# A helical minibinder against the RimM PRC barrel

The target is the PRC barrel domain of the ribosome maturation factor RimM from Chlorobium luteolum. The site lies mostly on its strands and loops, where nonpolar side chains such as leucine, methionine and phenylalanine are bordered by charged ones.

Target sequence: DDRAWLHELEGMKVLGAGRKEVGVLKEVLSMPAHEVYEIISGGRSVLVPAIEEFVEEISLEGRYIHVPRFDEF

Starting binder, 77 residues: MSEEERRERVLRKIREVEEEAREFFARAEARGMSEREKAIAEFFRELVEGASQRVRDPEEPLRVLRKMLAQIKRMMA

In silico complex, binder last:
């Protein structure tokens, strides 16, 4: 079921600095070595490495992904 | 164009992205990179390495690599 949760992430809101809403997760892009989050923010597509250095928290119950330094992408 | 020729052409393009990225990050390192920028560079290097080992369908990895490198260049400009 680990593969099923990736589709559950799509559409989740993305919170940036101060937990401010900055965008929505459009898609989880699966690459051979890593995953990349494609986030739509202000009509712009932003790619974020799906690793703990950049992704602080994923809350399925809260329906959000926290990327504290999103503004720097 | 045969499937083999198309695949080889795409793999060659991935190697071109690898070279472009290597040159960009070398220049960035000469200017000084933050720890965050170093993490991005390391992540991208691993992404390219994984994609270049893919033999079956490299086109989707190529699209992602190109988009991410363009974004990285804007972020670190």
């Amino acid at each position: 079921d680990d593969r099923a949760w990736l589709h559950e992430l799509e559409g989740m809101k993305v919170l940036g600095a101060g937990r401010k809403e900055v965008g929505v997760l459009k898609e989880v892009l699966s690459m051979p070595a890593h995953e990349v989050y494609e986030i739509i923010s202000g009509g712009r597509s932003v790619l974020v490495p799906a690793i703990e250095e950049f992704v602080e928290e994923i809350s399925l119950e809260g329906r959000y992904i926290h990327v504290p330094r999103f503004d720097e992408f | 164009m045969s499937e083999e020729e198309r695949r080889e052409r795409v793999l060659r393009k991935i190697r071109e992205v690898e070279e472009e990225a290597r040159e960009f990050f070398a220049r960035a390192e000469a200017r000084g990179m933050s720890e965050r920028e170093k993490a991005i560079a390391e992540f991208f290097r691993e992404l390219v390495e994984g994609a270049s080992q893919r033999v079956r369908d490299p086109e989707e990895p190529l699209r992602v690599l190109r988009k991410m490198l363009a974004q990285i260049k804007r972020m670190m400009a």

The binder meets the site with helices 2 and 3. All structures and effects on binding come from computational prediction, not from measurement. Every mutation is in the binder, and each variant is made from, and compared with, the best design so far, called the parent.

## Around target M31 and H34

E46Y+R63I gives a large predicted loss. Binder E46, on helix 2, hydrogen bonds to target H34, whereas tyrosine only rests against it. On helix 3, R63 grazes target L29 and isoleucine finds no steady partner, while binder V64 loses target M31. The missing hydrogen bond is a plausible cause, but the two mutations cannot be separated.

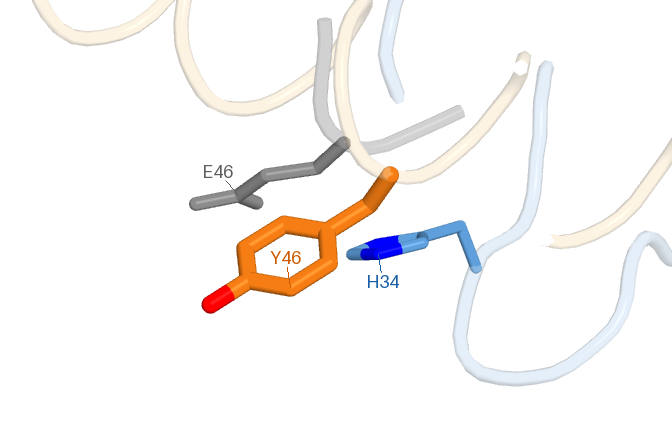
E46Y beside target H34, with the old side chain in gray, the new one in orange and target residues in blue. These views use one predicted model apiece and draw its polar contacts as dashes; the description keeps to bonds found in a majority of the models.

V64L, on helix 3, ranks about level with the parent. Valine contacts target M31, and the longer leucine also reaches L29 and V36. The extra contact brings no evident benefit, so valine stays.

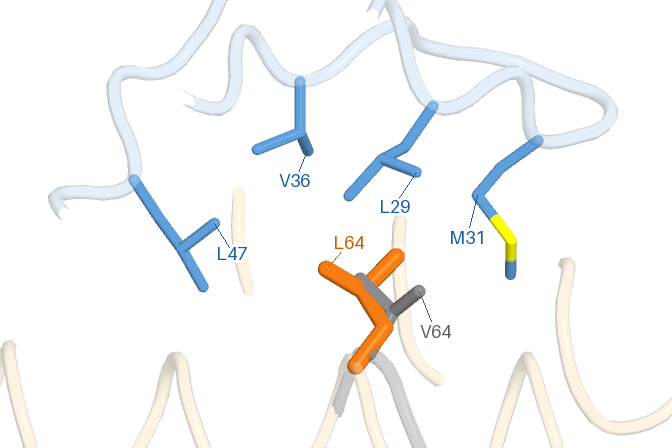
V64L among target L29, M31, V36 and L47.

L65R is strongly disfavored by the calculation. Leucine lies against target M31, but arginine holds no steady contact. The pose shifts, and helix 2 loses contacts with target V36, E53 and F54. A charge is probably a poor neighbor for the nonpolar methionine.

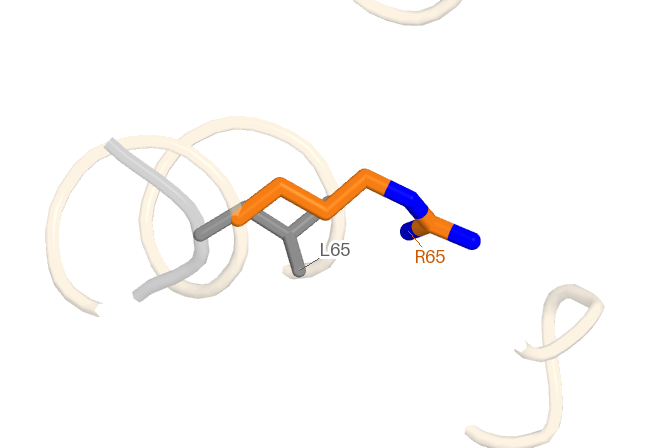
L65R, with the old binder laid onto the new pose and no target residue near enough to draw.

M68R also ranks far worse. The methionine, on helix 3, sits against target V36, L47 and P49, and with arginine no reliable pose emerges. The likely cost is burying a charge on this hydrophobic patch.

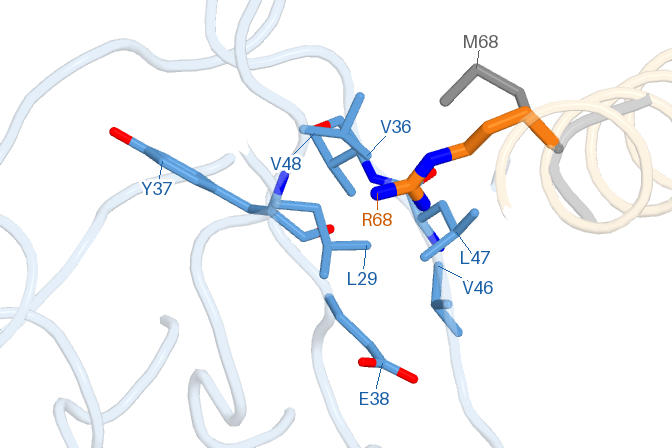
M68R laid onto the parent's pose, near target L29, V36, E38 and L47.

## The margins of helix 2

A51G makes no appreciable difference to predicted binding. Alanine only brushes target M31 and P32, and glycine still brushes P32, so the methyl group seems to contribute little.

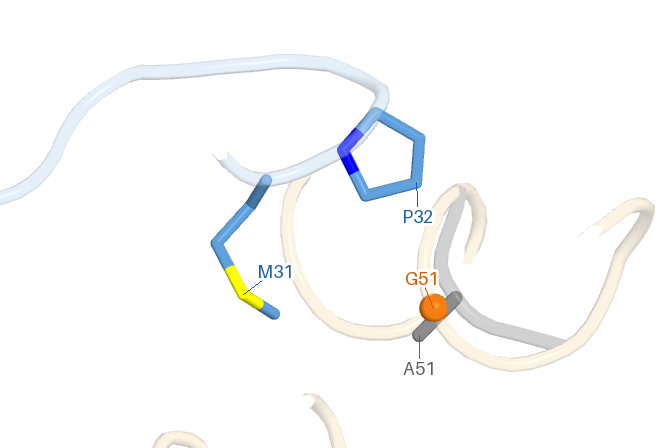
A51G beside target M31 and P32.

The calculation is similarly indifferent to E35M. The glutamate has no steady partner, and methionine merely skims target E53. The starting design remains the parent.

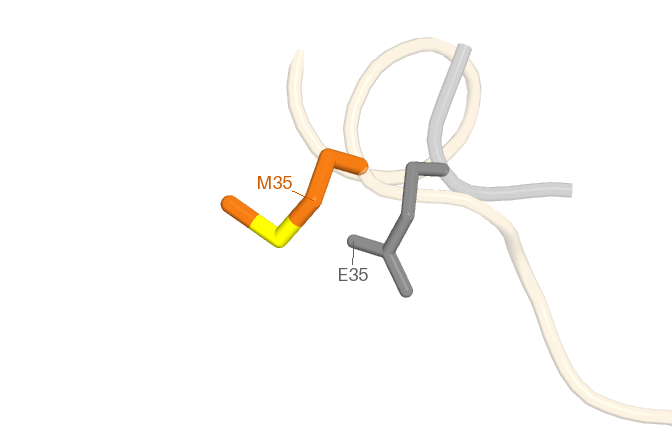
E35M, with no target residue near enough to draw.

## Helix 3 along the target strands, and its helix 2 neighbors

V64I produces a predicted gain and becomes the parent. Isoleucine keeps valine's contact with target M31 and adds L29. Leucine reached L29 too, without benefit, so shape presumably matters: isoleucine extends valine while keeping its branch close to the backbone.

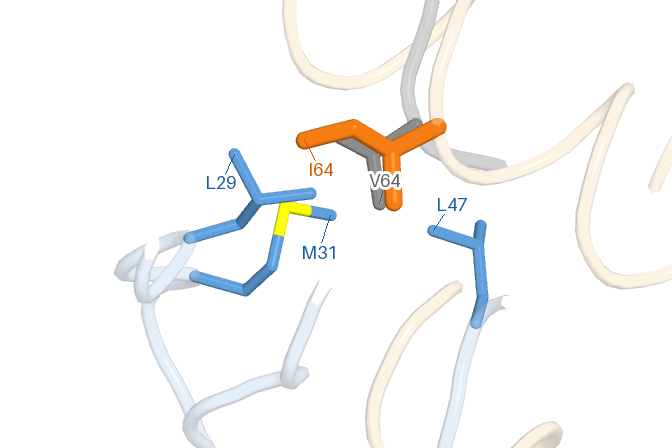
V64I with target L29, M31 and L47.

A39Q+E60R ranks better, and both mutations are carried forward. On helix 2, glutamine lies against target E53 as alanine did. On helix 3, E60 only grazes target L29, whereas arginine forms a salt bridge with target E27. Binder K67 also gains a salt bridge to target E38, while binder M68 loses target V36. Better charge pairing is an attractive explanation, though neither mutation is tested alone.

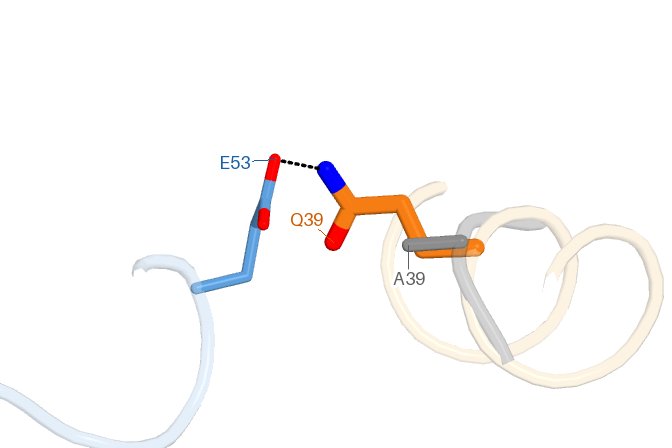
A39Q beside target E53.

With Q71E, the design is a much poorer predicted binder. The glutamine, on helix 3, rests on target L47 and hydrogen bonds to its backbone; the glutamate variant cannot be placed with confidence. Glutamate is nearly the same shape, but it is charged and lacks the amide's hydrogen bond donor, and either difference could be responsible.

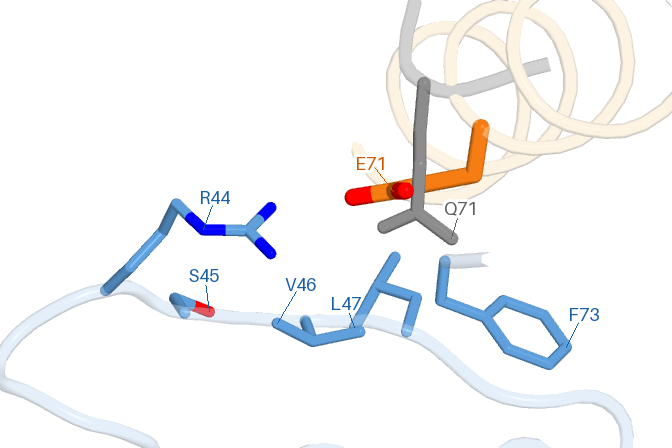
Q71E near target R44, S45, V46, L47 and F73.

I64A brings a large predicted loss. Where isoleucine sits firmly on target L29 and M31, alanine hardly reaches them or L47. It probably leaves a gap that the larger aliphatic residues fill.

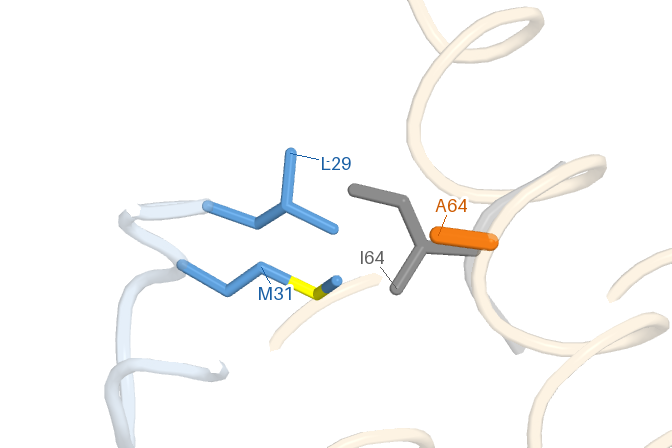
I64A facing target L29 and M31.

L47W+L65Y is heavily disfavored. In the parent, binder L47 on helix 2 contacts target M31, H34 and V36, and binder L65 also meets M31. The double mutant has no dependable pose. The rings may crowd this region, but the blame cannot be assigned to either one.

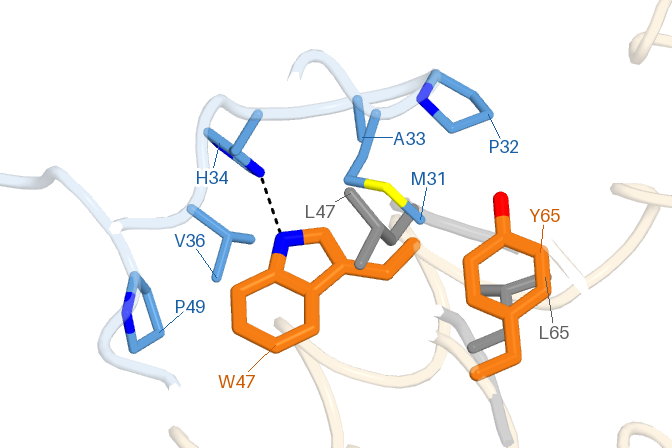
L47W+L65Y around target M31, P32, H34 and V36.

K67Y ranks far below the parent. Lysine makes a salt bridge with target E38, hydrogen bonds to S45 and lies along target L47. With tyrosine the placement becomes uncertain, perhaps because a rigid, neutral ring cannot replace a flexible chain ending in a positive charge.

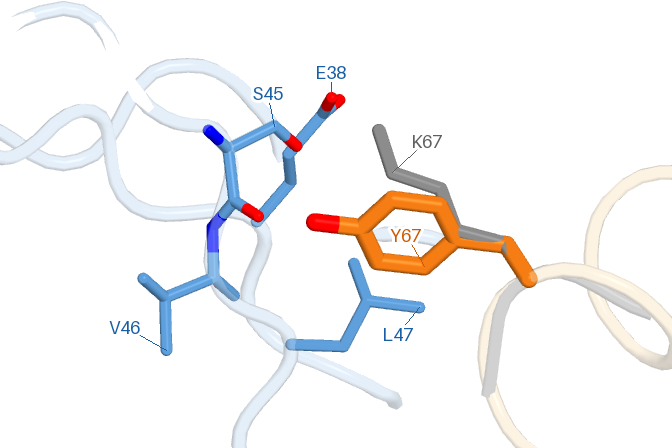
K67Y laid onto the parent's pose, with target E38, S45, V46 and L47.

## The patch around target P49 and the E27 edge

F43W leads to a steep predicted loss. Phenylalanine, on helix 2, nestles among target H34, V36, P49 and I51, and tryptophan touches the same residues. The contacts do not explain the result, though the larger ring may fit less well.

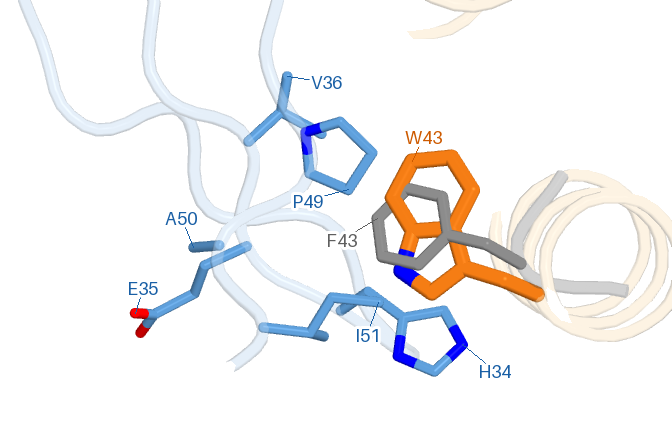
F43W among target H34, V36, P49 and I51.

R60E+M68I is a far poorer predicted binder. Returning to glutamate removes the salt bridge with target E27, and the one between binder K67 and target E38 disappears too. Isoleucine at 68 keeps target L47 but trades P49 for V36. Both charge and packing change, so either mutation could account for the loss.

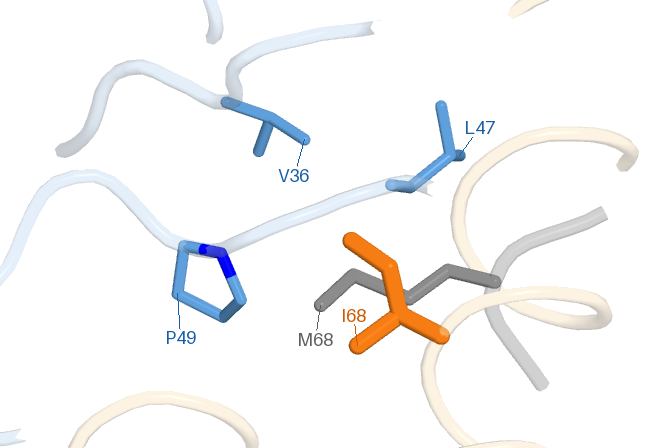
M68I with target V36, L47 and P49.

F43H ranks much worse. Histidine keeps target I51 but leaves H34, V36 and P49 for E53 and F54, and binder E46 loses its hydrogen bond to H34. Together with the tryptophan result, this suggests that the pocket suits the size and nonpolar character of phenylalanine.

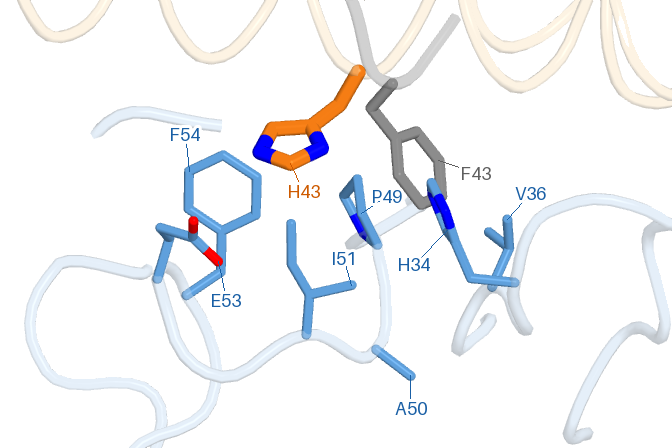
F43H near target H34, V36, P49, I51, E53 and F54.

For R60F, the predicted loss is again large. Phenylalanine gives up the salt bridge with target E27 and finds no lasting contact. The pose shifts: binder R63 takes over E27, but binder F43, L47 and P61 lose target I51, H34 and M31, respectively. This single mutation suggests that R60 helps hold the binder in register.

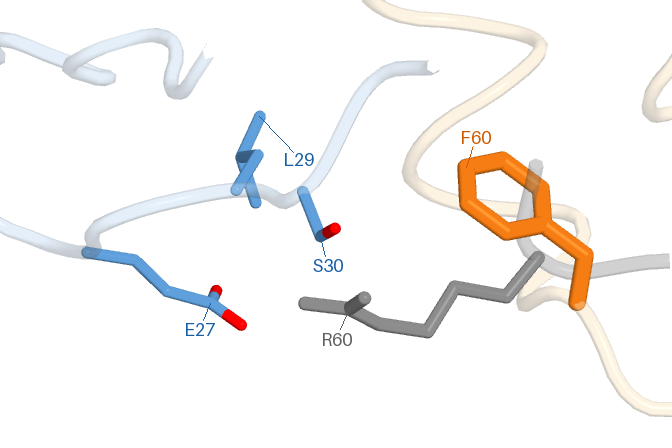
R60F near target E27, L29 and S30.

## The flanks, from target M31 to F73

L65V leaves the ranking essentially unchanged, and leucine is retained. Valine is too short to do more than graze target M31. Close packing here therefore seems dispensable, and the earlier trouble with arginine more likely reflects its charge or length.

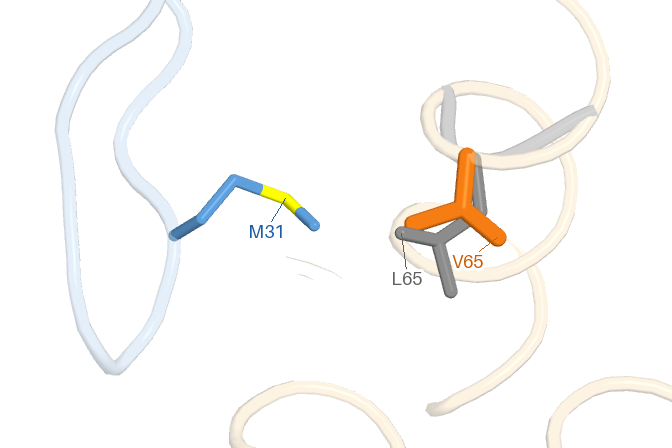
L65V beside target M31.

R36F is favored by the calculation and becomes the parent. The arginine, on helix 2, lies on target F54 and forms a salt bridge with E72, but it is also close to the like charge of target R69. Phenylalanine packs against F54, R69, E72 and F73, while binder Q39 gains target F54 and binder I40 gains P49 and F73. Aromatic packing and relief of repulsion apparently outweigh the lost salt bridge.

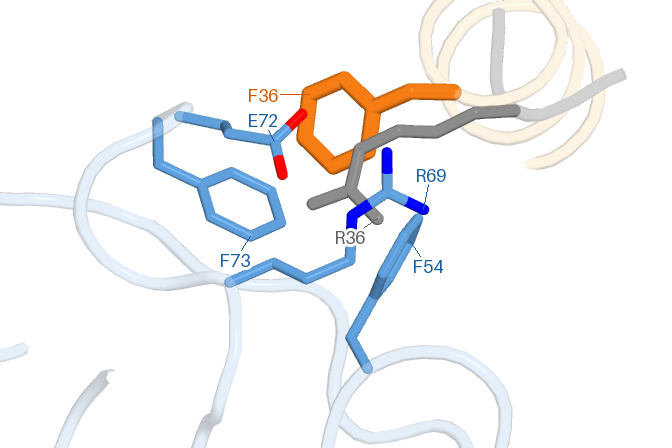
R36F among target F54, R69, E72 and F73.

G50A, on helix 2, gives neither a predicted gain nor a loss. Glycine only skirts target P32 and A33. Alanine settles on P32, but binder L47 loses target V36, which may offset it. Glycine stays.

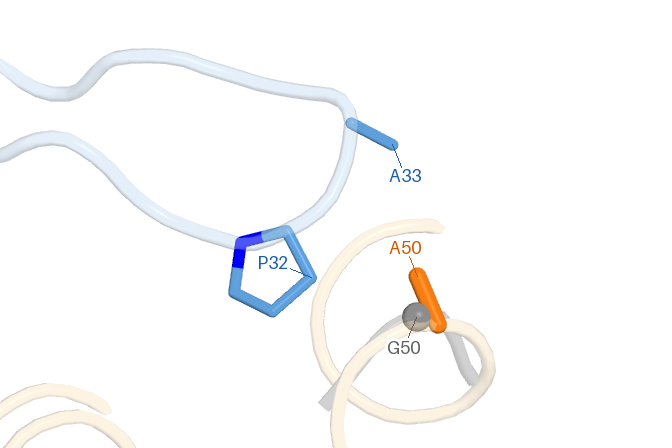
G50A beside target P32 and A33.

## What the target asks of a binder

The best design carries R36F+A39Q+E60R+V64I. It ranks far better than the start, and its interface is predicted with confidence.

Final sequence: MSEEERRERVLRKIREVEEEAREFFARAEARGMSEFEKQIAEFFRELVEGASQRVRDPERPLRILRKMLAQIKRMMA

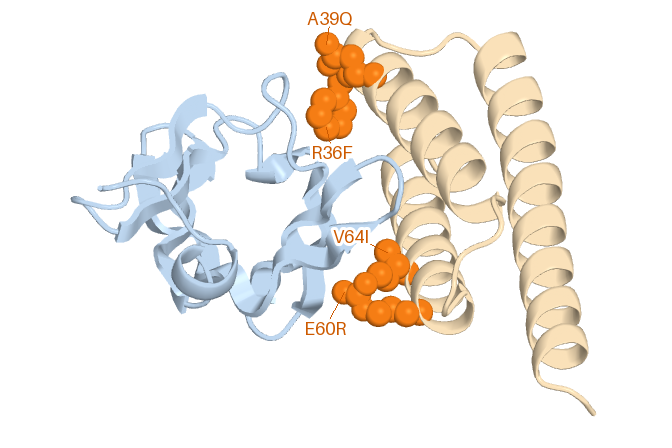
The final complex, with the target in pale blue, the binder in pale orange and the side chains that differ from the start as orange spheres.

The predictions favor a closely fitted nonpolar center. Binder F43 sits among target H34, V36, P49 and I51, and binder I64 covers L29 and M31. Binder L47 meets target M31, H34 and V36, while binder M68 lies on target L47 and P49. At one end, binder F36 and I40 pack against target F54 and F73.

Around this center, the calculation prefers matched polar partners: positive charges at binder 60 and 67 for target E27 and E38, and a neutral amide at 71 for the backbone of target L47. The hydrogen bond from binder E46 to target H34 is probably worth keeping, though it is never tested alone.

The changes to avoid, by these predictions, are arginine at 65 or 68, glutamate at 71, an aromatic ring at 60 or 67, alanine at 64, and tryptophan or histidine at 43. Binder positions 35, 50 and 51 tolerate the substitutions tried, as does 65 with valine. Added contact alone is a poor guide here, and the predicted gains seem to come from matching shape and charge.